An isoleucine on a loop of the target lies at the heart of this site, met by side chains from every CDR of a nanobody binder. The target is a cytosolic fatty-acid binding protein domain from a swallowtail butterfly (Papilionidae). All structures and binding effects here are computed, and none has been tested at the bench.

Target sequence: MAFYGKVFAVEKDENYEAFVKSMGIPEDKQKNLLEYKPTQKIAKNGDEYTVTVGTKNGERVYNFKSGIEFASTIRDQPAKITVTVDGNKMTQVVKFDIGLTLTLKKEYTDDTLTEEISHNGWDGVARRFYKAQ

Starting nanobody: EVQLVESGGGLVQAGGSLRLFCAASGFPFGGMLVAWLRQAPGKRREWVALIKFDGIIEYADSVKDRFTISRDNAKNTVSLQMNSLKPEDTAIYFCARYVLFYGWLWGQGTQVTVSS

Numbering runs sequentially along each chain, not by an antibody scheme. The isoleucine is target I98, and the binder's CDR2 hydrogen-bonds to the backbone of its loop. CDR3 covers target strand residues I74, Q77 and F96 and reaches the stretch from G24 to K29. Each mutant is made from the incumbent, the best design so far, and compared with it.

## Mutant 1: L100I, Y102F

L100I with Y102F is expected to improve binding. Binder I100 keeps the leucine's contacts with target Q77 and F96 and adds M23 and I98, suggesting that its branching suits this largely nonpolar patch. Binder F102 lies against target I25 and K29, as the tyrosine does. Neither substitution is tested alone, and both carry forward.

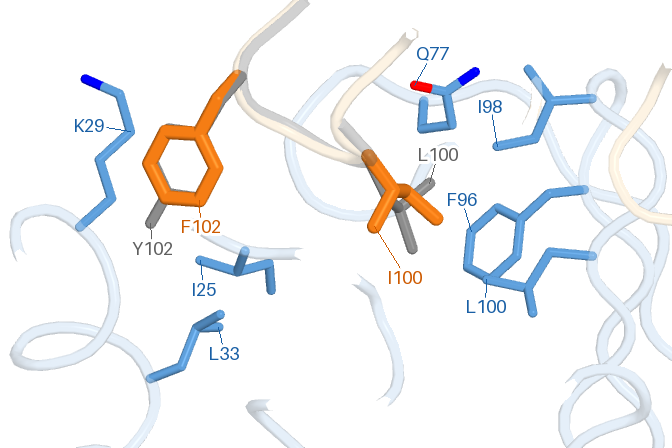
L100I and Y102F near target I25, K29, Q77, F96 and I98, with old side chains gray, new ones orange and target residues blue. Each close-up shows one of several predicted models, with close polar atoms joined by dashes; the discussion ignores those that don't recur across predictions.

## Mutant 2: F53L, F101L, F102Y

Consider F53L, F101L and F102Y, which together are predicted to worsen binding greatly. In the incumbent, binder F53 rests on target I98, G99 and L100, while binder F101 covers target I74, R75, Q77 and F96. Leucines may fill these surfaces less well than rings, but the mutant cannot be placed reliably, so its contacts are unknown. The incumbent stays.

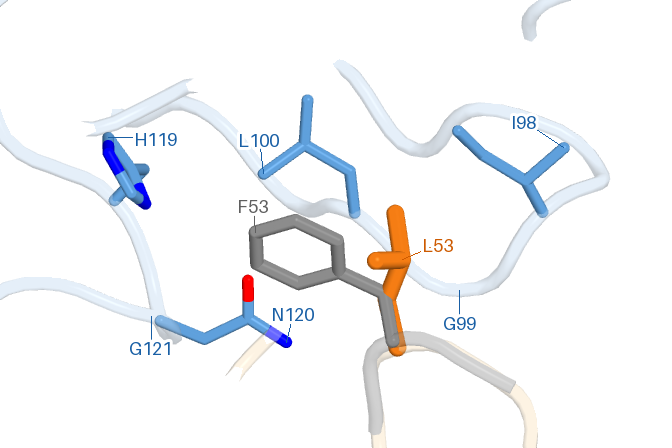
F53L, laid onto the incumbent's pose, beside target I98, G99 and L100.

## Mutant 3: D54N

Once D54N is introduced, the modelled interaction persists about as before. Aspartate and asparagine are similar in shape and both sit against target G99, so the negative charge seems dispensable. The substitution is not kept.

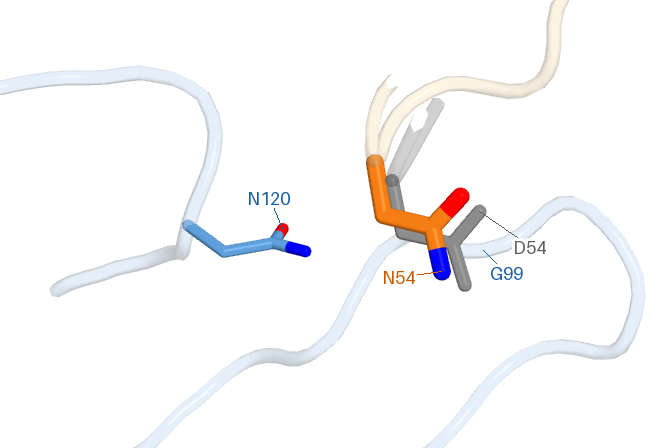
D54N beside target G99 and N120.

## Mutant 4: L33I, F102V, L105I

The predicted effect of L33I, F102V and L105I is detrimental, and the incumbent stands. Binder position 33 still meets target I98, and position 105 still only grazes target P26. Binder V102 keeps target K29 but loses I25. The valine's shorter reach is a plausible cause, though it is not isolated.

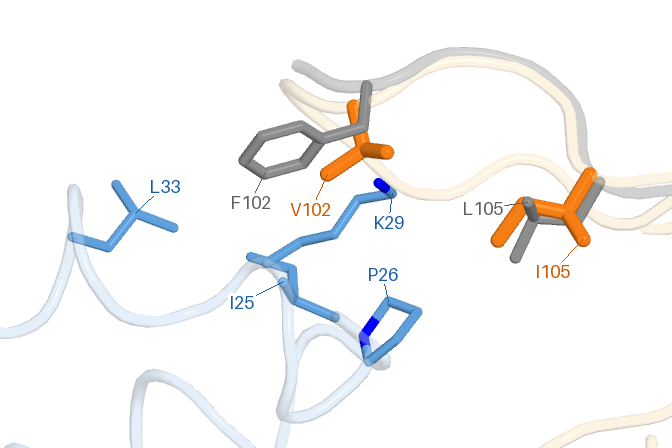
F102V and L105I near target I25, P26 and K29.

## Mutant 5: I100V, F101Y, F102I

The binder is modified through I100V, F101Y and F102I, and its predicted affinity falls steeply. No dependable bound arrangement emerges, and the set is dropped. In the incumbent, these residues cover much of the target's nonpolar surface, including M23, I25, I74 and F96. Shrinking binder positions 100 and 102 while adding a hydroxyl between them may spoil that fit.

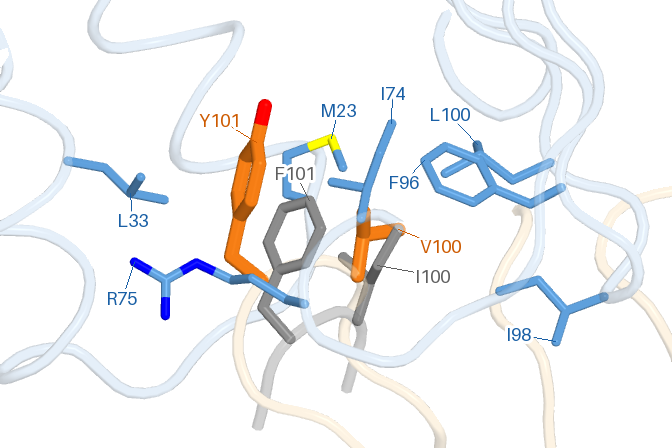
I100V and F101Y among target M23, I74, R75, F96 and I98.

## Mutant 6: G31R, D54N

Predicted consequence of G31R with D54N: roughly preserved binding. Binder G31 has no stable contact, whereas the arginine reaches target G121, and binder N54 stays against target G99. The added contact apparently counts for little, and the incumbent is unchanged.

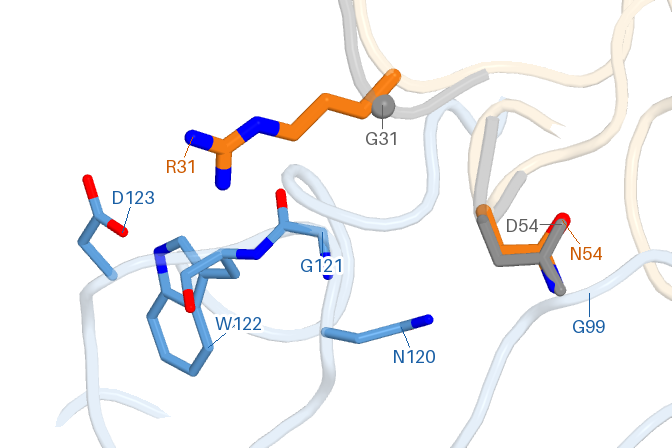
D54N and G31R near target G99 and N120 to D123.

## Mutant 7: F53I, Y98T

F53I with Y98T is expected to weaken binding severely. Binder I53 retains the phenylalanine's contacts, including the backbone hydrogen bond with target I98. Binder T98 still touches target I98 but loses the tyrosine's hydrogen bond and packing with target Q77. New contacts from binder V99 to target G24 and binder I100 to target L100 do not compensate. Losing Q77 is the likelier cause, although removing the ring at 53 may also matter. Neither substitution is kept.

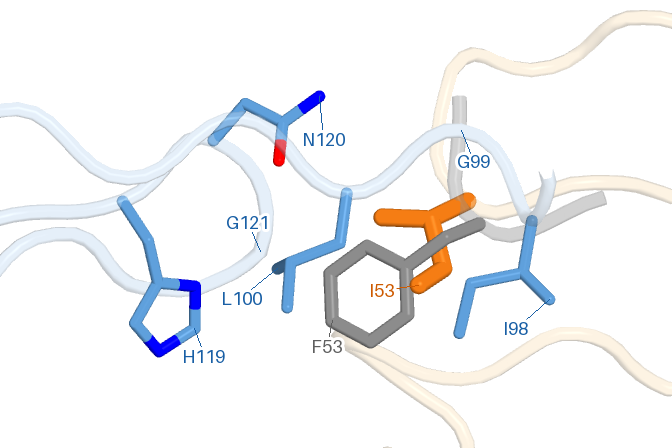
F53I beside target I98, G99 and L100.

## Mutant 8: F53L, F101L, L105R

Consider F53L, F101L and L105R, which sharply worsen computed binding and are discarded. The mutant's position on the target is uncertain. As in mutant 2, the binder loses the rings that face target I98 and F96, this time also gaining a charge near target P26. The repeat casts suspicion on the shared leucines without separating them.

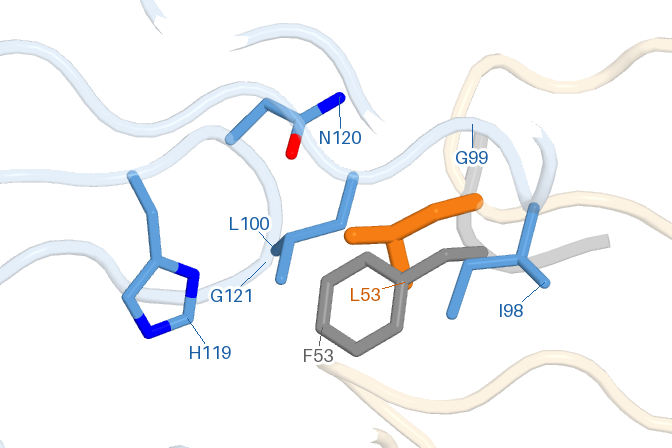
F53L with target I98 to L100 and H119 to G121.

## Mutant 9: Y98H, V99A, F101H

Once Y98H, V99A and F101H are introduced, the modelled interaction weakens drastically, leaving no trustworthy complex to inspect. Histidine is smaller than the tyrosine that bonds to target Q77 and more polar than the phenylalanine beside target I74 and F96. Alanine offers less surface to target I25 and P26. Any of these could contribute, and the incumbent remains.

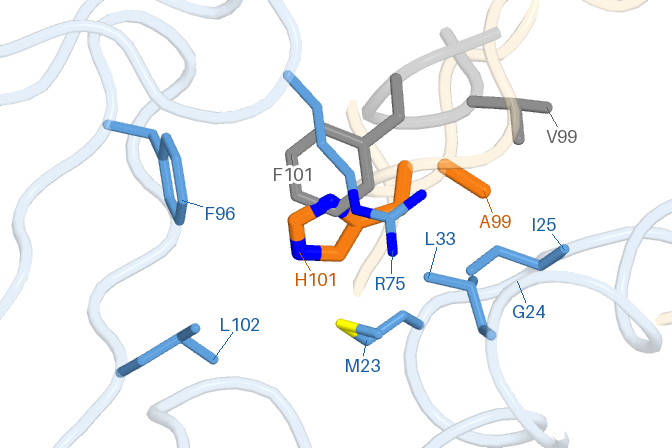
F101H and V99A, laid onto the incumbent's pose, near target M23, G24, I25, R75 and F96.

## Mutant 10: G31R, F53Y, D54N

The predicted effect of G31R, F53Y and D54N is favorable, and this mutant becomes the incumbent. Binder Y53 keeps the phenylalanine's hold on target I98, G99 and L100 and adds a hydrogen bond to the backbone of target M23. Binder R31 touches target G121, bonds to the backbone of N120 and forms a salt bridge with D123. Binder N54 stays on target G99.

Mutant 6 differs only in lacking F53Y, so the tyrosine makes the difference in this background. It may act through its own hydroxyl, by helping the arginine settle, or both.

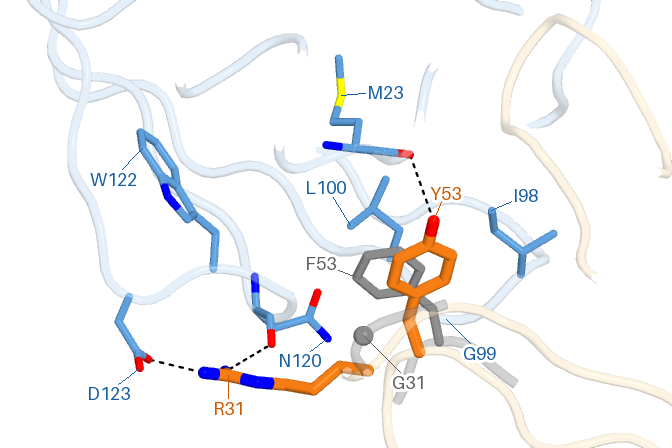
F53Y and G31R near target M23, I98, G99, N120 and D123.

## Mutant 11: Y53S, V99R, I100W

Y53S, V99R and I100W modify the binder, and its computed affinity plunges. With no credible placement, the reasons are conjecture. Serine removes the ring lying along the target's I98 loop, arginine brings charge to nonpolar target I25 and P26, and tryptophan may crowd target M23 and F96. None carries forward.

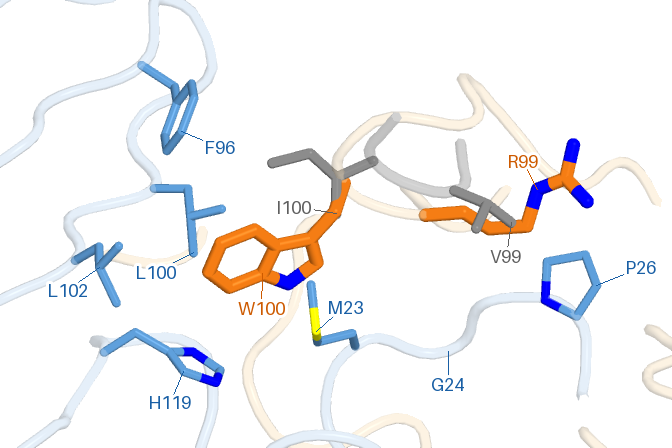
I100W and V99R near target M23, G24, P26 and F96.

## Mutant 12: I56T

Expected consequence of I56T: essentially preserved binding. Neither side chain makes lasting contact with the target, which probably explains why a more polar residue is tolerated. The incumbent keeps I56.

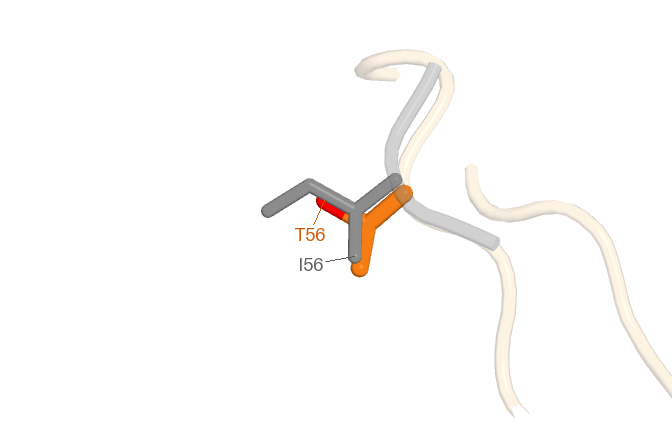
I56T, with no target residue close enough to be drawn.

## Mutant 13: N54S

N54S is expected to weaken binding greatly. The asparagine sits against target G99, whereas serine only brushes G99 and N120. Its neighbors suffer too: binder K52 loses its contact with target I98, and binder Y53 loses its backbone hydrogen bond to that residue. A new contact from binder F101 to target L33 does not make up for this. Since aspartate and asparagine both serve, their shared shape may keep CDR2 aligned with the target loop. N54 stays.

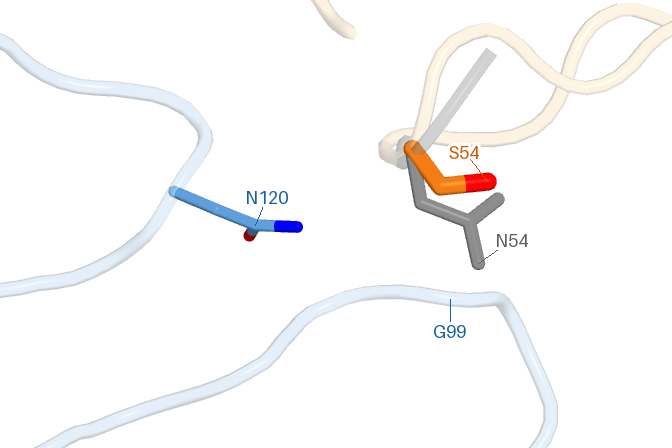
N54S beside target G99 and N120.

## Mutant 14: R31Y, Y98G

Consider R31Y with Y98G, which is predicted to make binding far worse and is not adopted. The complex cannot be modelled with confidence. Tyrosine cannot replace the arginine's salt bridge to target D123, and glycine has no side chain to offer target Q77 or I98. Glycine may also loosen CDR3, but each substitution's share is unknown.

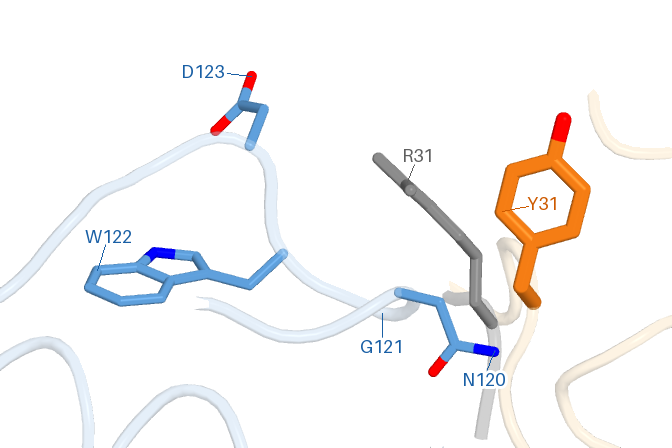
R31Y beside target N120, G121, W122 and D123.

## Mutant 15: L33F

Once L33F is introduced, the modelled interaction strengthens, giving a new incumbent. Both side chains meet target I98, but contacts shift elsewhere. Binder F27 gains target S22 and G24, and binder I100 gains target L100. Binder R31 loses its hydrogen bond to target N120, and binder M32 and R97 lose their packing against target G24, though R97 keeps its hydrogen bond. The larger ring may cover I98 better and reseat the surrounding loops.

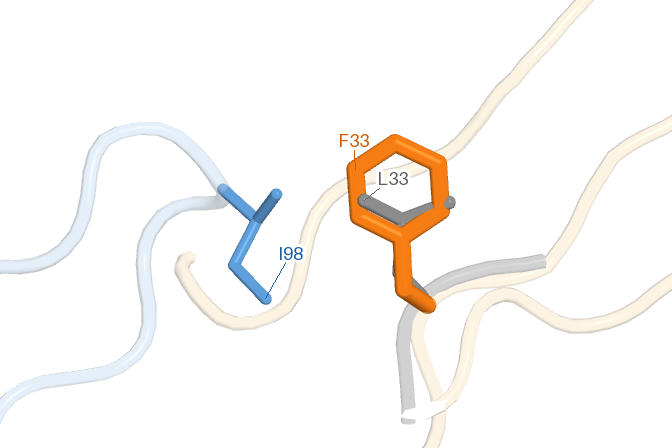
L33F against target I98.

## Mutant 16: R97L

The computed effect of R97L is strongly detrimental, so R97 stays. The arginine hydrogen-bonds to the backbone of target G24, while leucine, shorter and without a side-chain donor, makes no stable contact. Binder F27 also loses target S22, and binder K52 loses its bond to the backbone of target D97. The arginine thus appears to steady the interface beyond its own contact.

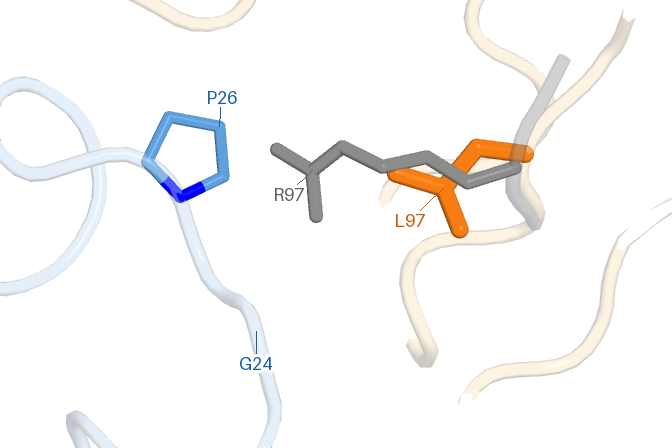
R97L near target G24 and P26.

## What the target wants

The best design is mutant 15, which carries G31R, L33F, F53Y, D54N, L100I and Y102F. It is predicted to bind far better than the start, and its interface is modelled with confidence.

Final nanobody: EVQLVESGGGLVQAGGSLRLFCAASGFPFGRMFVAWLRQAPGKRREWVALIKYNGIIEYADSVKDRFTISRDNAKNTVSLQMNSLKPEDTAIYFCARYVIFFGWLWGQGTQVTVSS

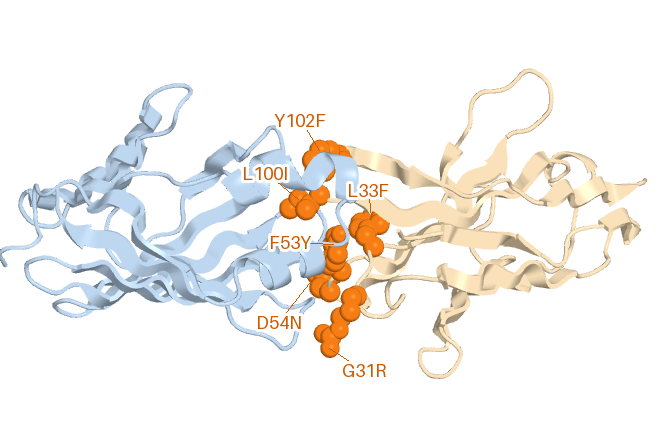
The final complex, with the target pale blue, the binder pale orange and side chains that differ from the start as orange spheres.

The predictions favor a binder that surrounds target I98 with aromatic rings and hydrogen-bonds to the backbone of its loop. That means phenylalanine at binder position 33, K52 bonding to target D97, tyrosine at 53, and asparagine at 54, where aspartate does about as well. Arginine at 31 can reach target D123, though no gain appears without Y53.

In CDR3, they favor R97 for the backbone of target G24 and Y98 for target Q77, followed by a nonpolar run: V99 on target I25, I100 among target M23, F96 and I98, F101 over target I74 and F96, and F102 along target I25 and K29. Support for binder positions 98 to 102 comes only from combined substitutions, so each preference there is tentative.

The clearest things to avoid are serine at binder position 54 and leucine at 97, each very costly alone in the models. Every mutant that replaces the phenylalanine or tyrosine at 53, 98, 101 or 102 with a smaller residue is also predicted to bind worse. Position 56, off the interface, tolerates threonine with no expected gain.